# Side-chain choices for a minibinder against a MarR-type protein

This site on the HTH marR-type domain-containing protein from Novosphingobium posed a problem of mixed chemistry. Its helices and adjoining loops placed aromatic and aliphatic side chains among both acidic and basic ones, so an 88-residue minibinder had to cover greasy surface while accommodating charges of either sign.

Target sequence: MYEARRRRDTASPIKGLFGEPGWDILLDLFIARKTRTALQVSSVCAGAGLPSTTVLRWIARLEREGLIVRVADQEDARRRYVSLTAKGLRLTTSLLDAIGSIG

Starting binder: DNFISKELADGLKKFLKTYLKFLEKNVSPDLRPKVKKLLKMLDDNPNAMQRESSIIFYLSKFANILKQLSPKEKKKFKKFMEKQKKAQ

Backbone model:
Amino acid sequence: MYEARRRRDTASPIKGLFGEPGWDILLDLFIARKTRTALQVSSVCAGAGLPSTTVLRWIARLEREGLIVRVADQEDARRRYVSLTAKGLRLTTSLLDAIGSIG
Amino acid sequence: DNFISKELADGLKKFLKTYLKFLEKNVSPDLRPKVKKLLKMLDDNPNAMQRESSIIFYLSKFANILKQLSPKEKKKFKKFMEKQKKAQ
């Protein structure tokens, strides 16, 4: 409880900002990168507040667009991590920089 | 200049239109024309959010409008924003 609540509070300012699955997934990955946290596909699904099938469809779409990549764990191929590509990072950074004066 | 799919672009457009429509009803008369103009530009350019440069342009215009809100208007906007995040 306390640990989960503190982690949510730390990420709270921008988590779920867009209310649109694709953009909010990119945002989650940006936050993870900033905190040097490796996110598994399962973690993205659990944190989205949407059915897993919906989140998986968006992950696949984002990967097809070259914005994210799924990488198998070297020791366990069933475990997959997700991360921003250079294109995804640049786009997400530019978007957040443009929004940064909201407040 | 990077391109994104229409599906992602439509999500950003929906995000912007949701907040701009709220602002249109809630800002002072001196800001209202700026909000209406941005809404019209979005409607007039159906592929507006597919290019990174266009995304930056629209989000920067949006942020500039928010910067000009009175403290009272900012409070209303923040409350609306929290309501939208809960509705996900």

All structures and binding outcomes here were predicted by computation, not measured. Each mutant was made from, and compared with, the template: the best design so far, initially the starting binder.

## 1. E52K/K85E

In this model, E52K/K85E appeared to leave the binder far worse at binding the target. Binder Glu52, in helix 3, had formed a salt bridge with target Arg90 and a hydrogen bond with Ser94, while binder Lys85, in helix 4, lay against target Gly16. The mutant had no reliable pose. Repulsion between the new lysine and Arg90 was plausible, but the two charge reversals could not be separated.

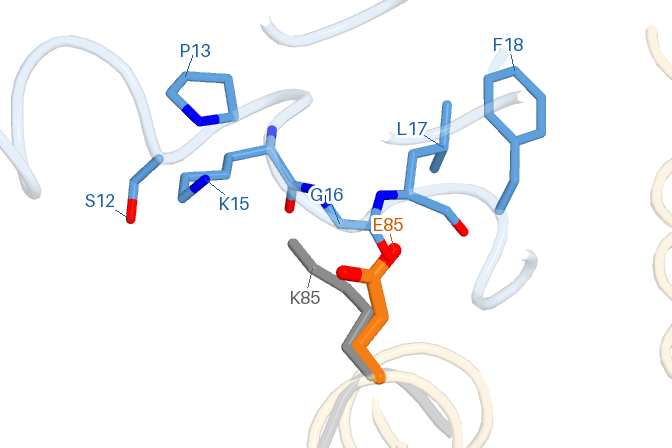
K85E laid onto the template's pose near target Pro13, Lys15 and Gly16, with the old side chain gray, the new one orange and target residues blue. Only one of the repeated predictions is pictured each time, with dashes for its possible hydrogen bonds; some don't hold up in repeat predictions, and the text doesn't count them.

## 2. L59I/Q88D

Predicted binding, given L59I/Q88D, dropped sharply. Binder Leu59, in helix 3, had rested on target Leu95 and Ile99, and the binder's terminal Gln88 had hydrogen-bonded to the backbone of target Gly16. No dependable complex emerged. Either isoleucine's earlier branching or aspartate's shorter, charged side chain may have spoiled the fit.

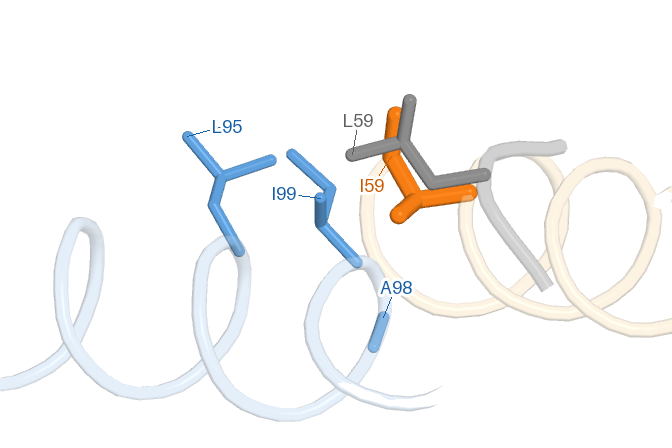
L59I beside target Leu95, Ala98 and Ile99.

## 3. Q88W

Modelled engagement of the target by the Q88W mutant waned greatly. Binder Gln88 had touched Gly16 and Gly19 in a target loop, and with tryptophan the binder could not be placed with confidence. A slim amide presumably suited this stretch of backbone better than a bulky indole.

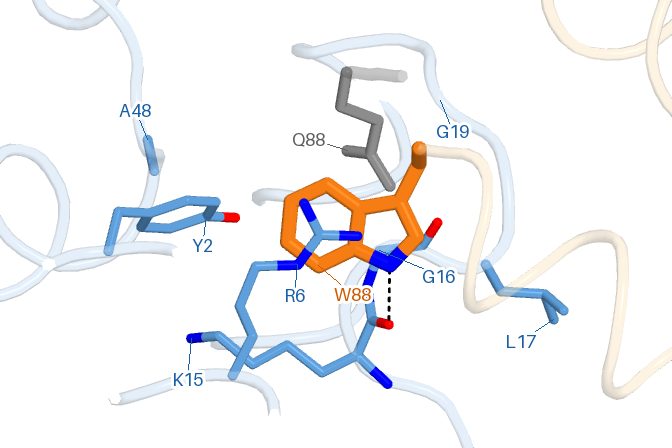
Q88W near target Lys15, Gly16, Leu17 and Gly19.

## 4. L8R/A63E

L8R/A63E appeared to make the modelled binder far worse at binding. Binder Leu8, in helix 1, had nestled among target Gly22, Trp23, Trp58, Leu62 and Glu65, whereas binder Ala63, in helix 3, only grazed target Ala98, Ser101 and Ile102. No convincing pose remained. A charge in the largely hydrophobic pocket was the natural suspect, though this pair did not isolate it.

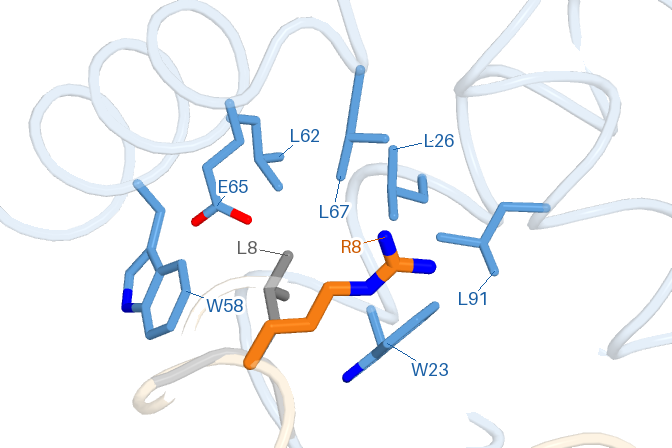
L8R laid onto the template's pose among target Trp23, Trp58, Leu62 and Glu65.

## 5. L8Y/L12V

With L8Y/L12V, computed binding fell steeply. Both binder leucines had contacted target Trp23 from successive turns of helix 1, and Leu12 also reached target Phe18 and Leu95. The mutant's placement was uncertain. Tyrosine may have crowded the pocket, valine may have left a gap, or both.

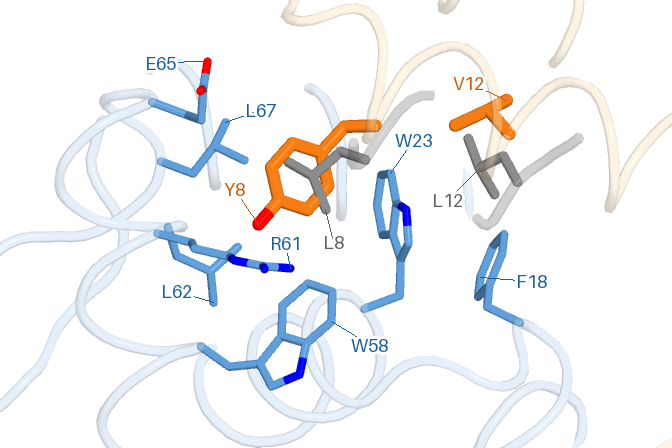
L8Y/L12V near target Phe18, Trp23, Trp58 and Leu62.

## 6. L8R

Predicted engagement by the L8R mutant weakened severely. Replacing binder Leu8 alone was enough to lose a credible pose. The likely cause was the cost of burying a charged guanidinium group against target Trp23, Trp58 and Leu62, which nearby Glu65 apparently could not offset.

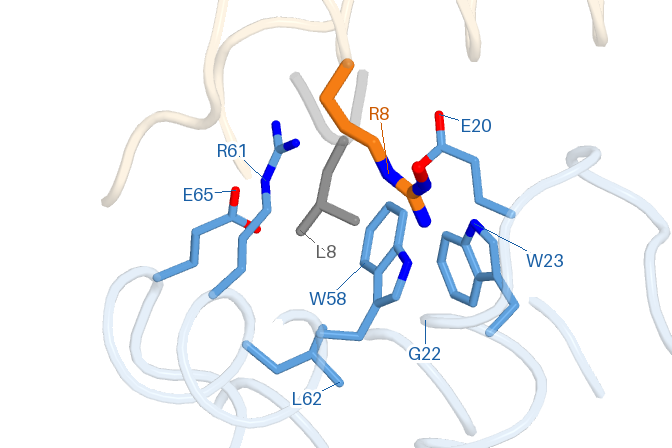
L8R among target Gly22, Trp23, Trp58, Leu62 and Glu65.

## 7. L12W/F77L

In the model, L12W/F77L left the binder much less able to bind. Binder Leu12 had fitted against target Phe18, Trp23 and Leu95, while binder Phe77, in helix 4, merely brushed target Ile102. With no trustworthy pose to inspect, overfilling by tryptophan was only a guess, and the lost phenyl ring could also have mattered.

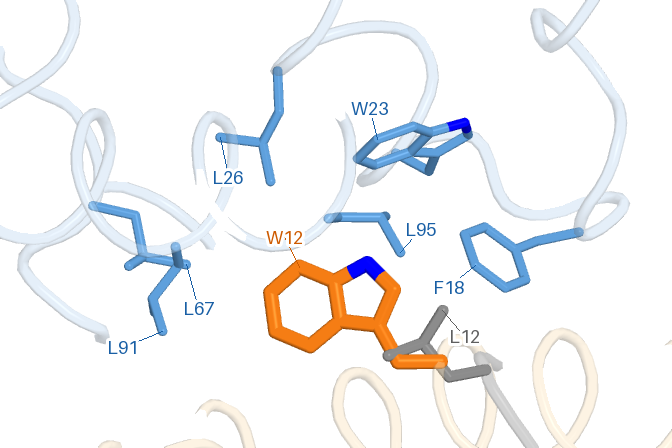
L12W near target Phe18, Trp23 and Leu95.

## 8. E52F/L59Y

Expected binding, given E52F/L59Y, stayed about level, and the template was retained. Binder Phe52 gave up the polar links to target Arg90 and Ser94 and lay against Lys87 and Leu91. Binder Tyr59 kept target Leu95 but exchanged Ile99 for Leu17 and Phe18. The pose shifted, bringing binder Phe15 and Phe62 onto target Leu17 and taking binder Ile4 off target Trp23. New nonpolar packing may have compensated for the missing salt bridge.

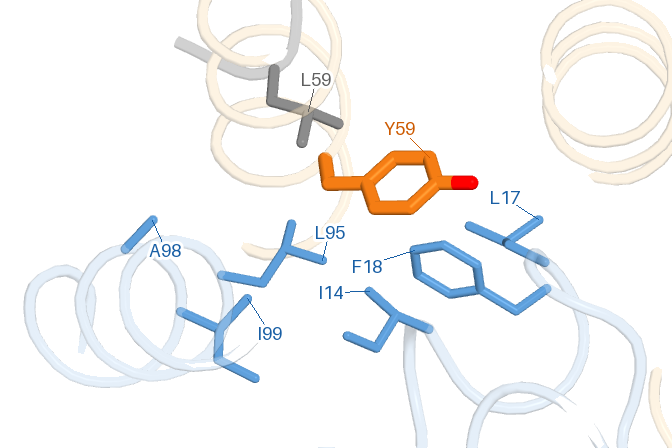
L59Y near target Leu17, Phe18, Leu95 and Ile99.

## 9. F3Y/I56L

Computed engagement by the F3Y/I56L mutant waned. Position 3, in the binder's opening loop, still skimmed target Lys87, and position 56, in helix 3, still met target Ser94. Binder Phe15 gained target Leu17, and the hydrogen bond from binder Gln88 moved from target Gly16 to Gly19. These small changes did not explain the decline.

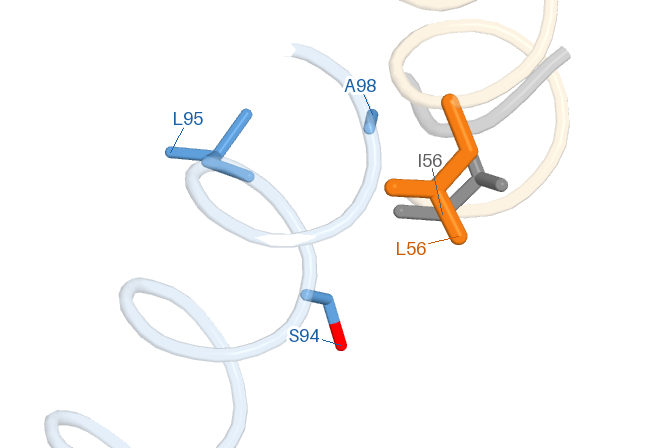
I56L beside target Ser94, Leu95 and Ala98.

## 10. K14R/K76A

In this model, K14R/K76A appeared to leave the binder better at binding, and the mutant became the template. Binder Arg14, in helix 1, preserved lysine's salt bridge to target Glu20 and added packing against it, perhaps through its broader guanidinium group. Binder position 76, in helix 4, had no lasting target contact before or after, although alanine could have steadied the helix. Neither mutation could be credited alone.

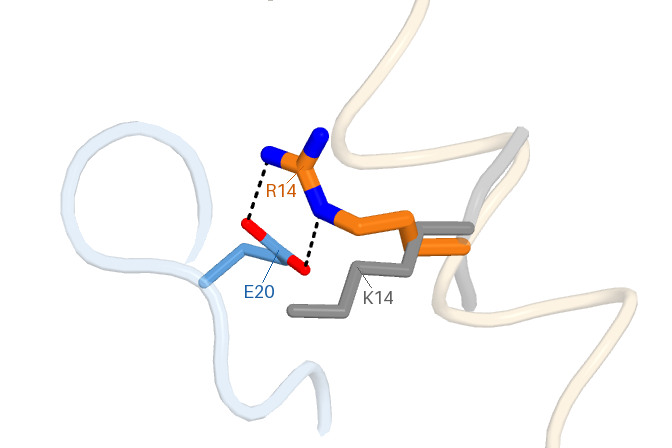
K14R beside target Glu20.

## 11. L8K/L59I

Given L8K/L59I, predicted binding plunged. The binder's leucines had occupied the target's Trp23 pocket and its Leu95 and Ile99 patch, and no reliable arrangement survived their replacement. Lysine probably faced the same burial penalty as arginine at position 8, but L59I had also appeared in an earlier large loss and could have contributed.

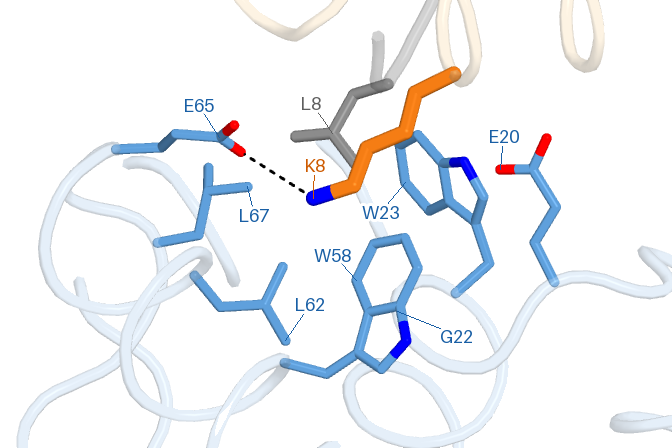
L8K among target Trp23, Trp58, Leu62 and Glu65.

## 12. Y19H/N45D

Modelled engagement by the Y19H/N45D mutant diminished. Binder Tyr19, in helix 1, had lightly touched target Leu17, while histidine held no steady contact. Nor did binder loop position 45 in either form. Elsewhere, binder Ile4 gained target Leu91 and binder Leu8 lost target Glu65. The contacts offered no clear cause.

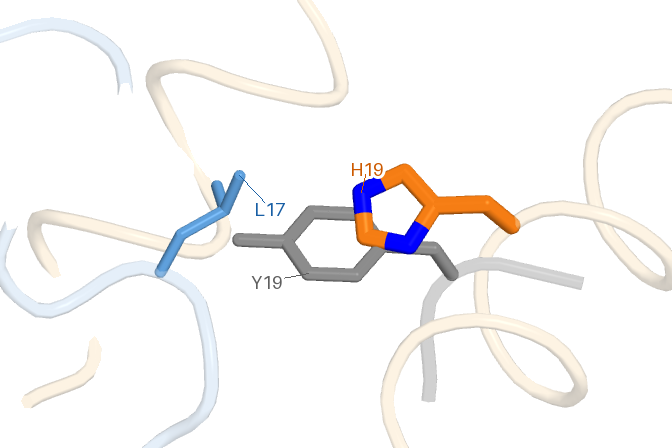
Y19H near target Leu17.

## 13. N2G/L8R

N2G/L8R appeared to leave the binder far poorer at binding in the model. Glycine removed the binder Asn2 side chain, at a position that had leaned on target Lys87, and the complex was poorly defined. Since L8R alone had been similarly damaging on the earlier template, arginine in the leucine pocket was probably explanation enough.

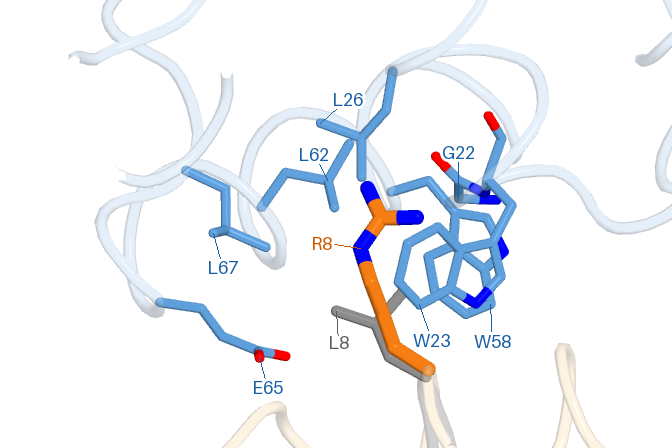
L8R laid onto the template's pose near target Trp23, Leu26, Trp58 and Leu62.

## 14. F3Y/A63K

Computed binding, given F3Y/A63K, rose, and both mutations joined K14R/K76A in the template. Where alanine had hardly reached the target, binder Lys63 lay along target Asp97, Ala98 and Ser101 and formed a salt bridge with Asp97. Binder Tyr3 gained a backbone hydrogen bond to target Lys87. Packing was redistributed too: binder Phe15 and Ile55 picked up target Ile99 and Leu91, respectively, while binder Leu8 and Leu12 lost target Glu65 and Leu95.

A long cationic side chain seemed well matched to this acidic spot. The decline with F3Y/I56L also pointed toward lysine as the contributor, but neither mutation was tested alone.

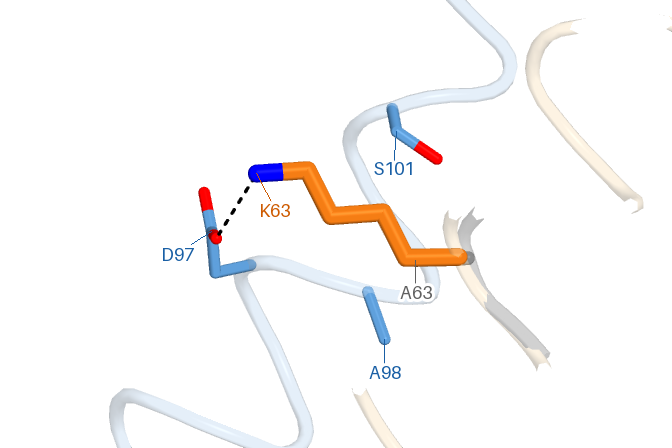
A63K, with the two binders superposed, beside target Asp97, Ala98 and Ser101.

## 15. Y19H

Predicted engagement by the Y19H mutant intensified, and it became the template. Binder His19 only grazed target Leu17, as tyrosine had. Binder Glu7 gained target Arg61 and binder Leu66 gained target Ile99, while binder Leu8 lost target Trp58, so the benefit may have been indirect. The contrast with Y19H/N45D could have reflected either N45D or the different template.

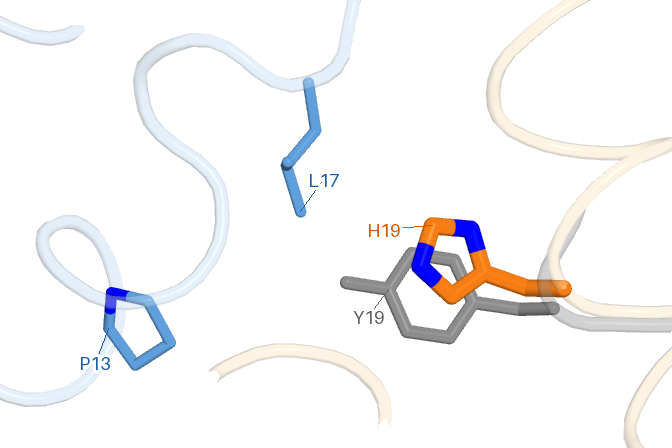
Y19H near target Pro13 and Leu17.

## 16. E7Y/E52K

In this model, E7Y/E52K left the binder much worse at binding. Binder Glu7, in helix 1, had lain against target Trp58 and Arg61, and binder Glu52 had paired with target Arg90. No secure pose was found once both acids were gone. Both mutants carrying E52K fared badly whereas the one carrying E52F held level, suggesting that a like charge near Arg90 cost more than a missing bridge, although each had a second mutation.

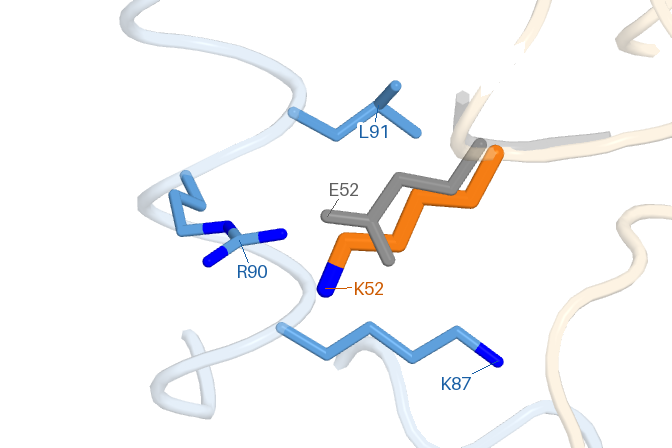
E52K near target Lys87, Arg90 and Leu91.

## 17. K78W

With K78W, expected binding dropped. Binder Lys78, in helix 4, had contacted target Ile102 and hydrogen-bonded to the backbone of Gly103. Tryptophan kept Ile102 and added target Pro13 and Ile99, but the hydrogen bond disappeared and binder Met81 lost its own hold on Pro13. The added packing apparently did not repay those losses.

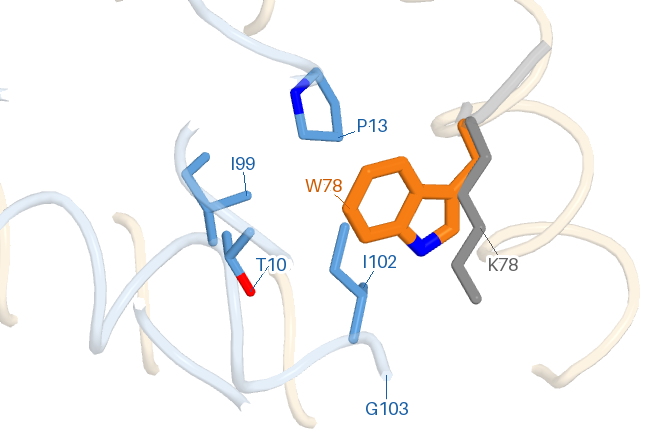
K78W near target Pro13, Ile99, Ile102 and Gly103.

## 18. F15Y/I55Y

Modelled engagement by the F15Y/I55Y mutant waned drastically. Binder Phe15, in helix 1, had sat among target Ile14, Leu17, Phe18 and Ile99, and binder Ile55, in helix 3, against target Leu91. The mutant lacked a well-defined pose. A hydroxyl buried in the nonpolar cluster, excess bulk at position 55, or both could have been responsible.

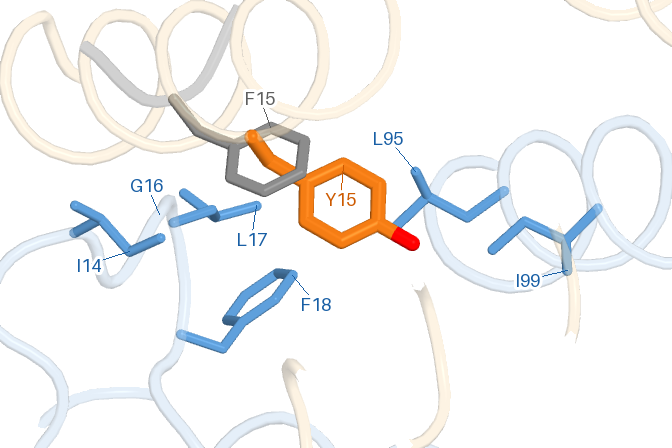
F15Y among target Ile14, Leu17, Phe18 and Ile99.

## What the target wants from a binder

The best design was mutant 15, which carried F3Y/K14R/Y19H/A63K/K76A. It had a confidently modelled interface and was predicted to bind far better than the starting binder.

Final binder: DNYISKELADGLKRFLKTHLKFLEKNVSPDLRPKVKKLLKMLDDNPNAMQRESSIIFYLSKFKNILKQLSPKEKKAFKKFMEKQKKAQ

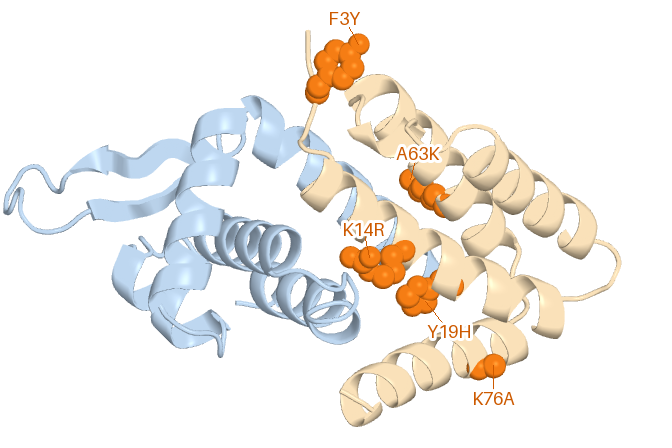
The whole final complex, with the target pale blue, the binder pale orange and the side chains that differ from the start as orange spheres.

The predictions favored a closely fitted nonpolar core: binder Leu8 and Leu12 against target Trp23, binder Phe15 in the cluster around target Phe18, and binder Ile55, Leu59 and Leu66 along the target helix from Leu91 to Ile102. The case for Leu8 was firmest, since the others were changed only in pairs or not at all.

Around that core, they favored complementary polar side chains, with binder Glu52 facing target Arg90 and binder Lys63 facing target Asp97. Binder Arg14 first paired with target Glu20, but in the final complex it bonded to the backbone of target Phe18. Binder Tyr3 and Ser5 held the opening loop to target Lys87 and Glu65, binder Lys78 reached target Gly103, and histidine was preferred at binder position 19 in the final background.

The predictions argued against positive charge at binder position 8 and tryptophan at 78 or 88. Less certainly, they also disfavored lysine at 52, isoleucine at 59, and changes of size or polarity at 8, 12, 15 and 55. Aromatic residues at 52 and 59 were tolerated together but brought no predicted gain.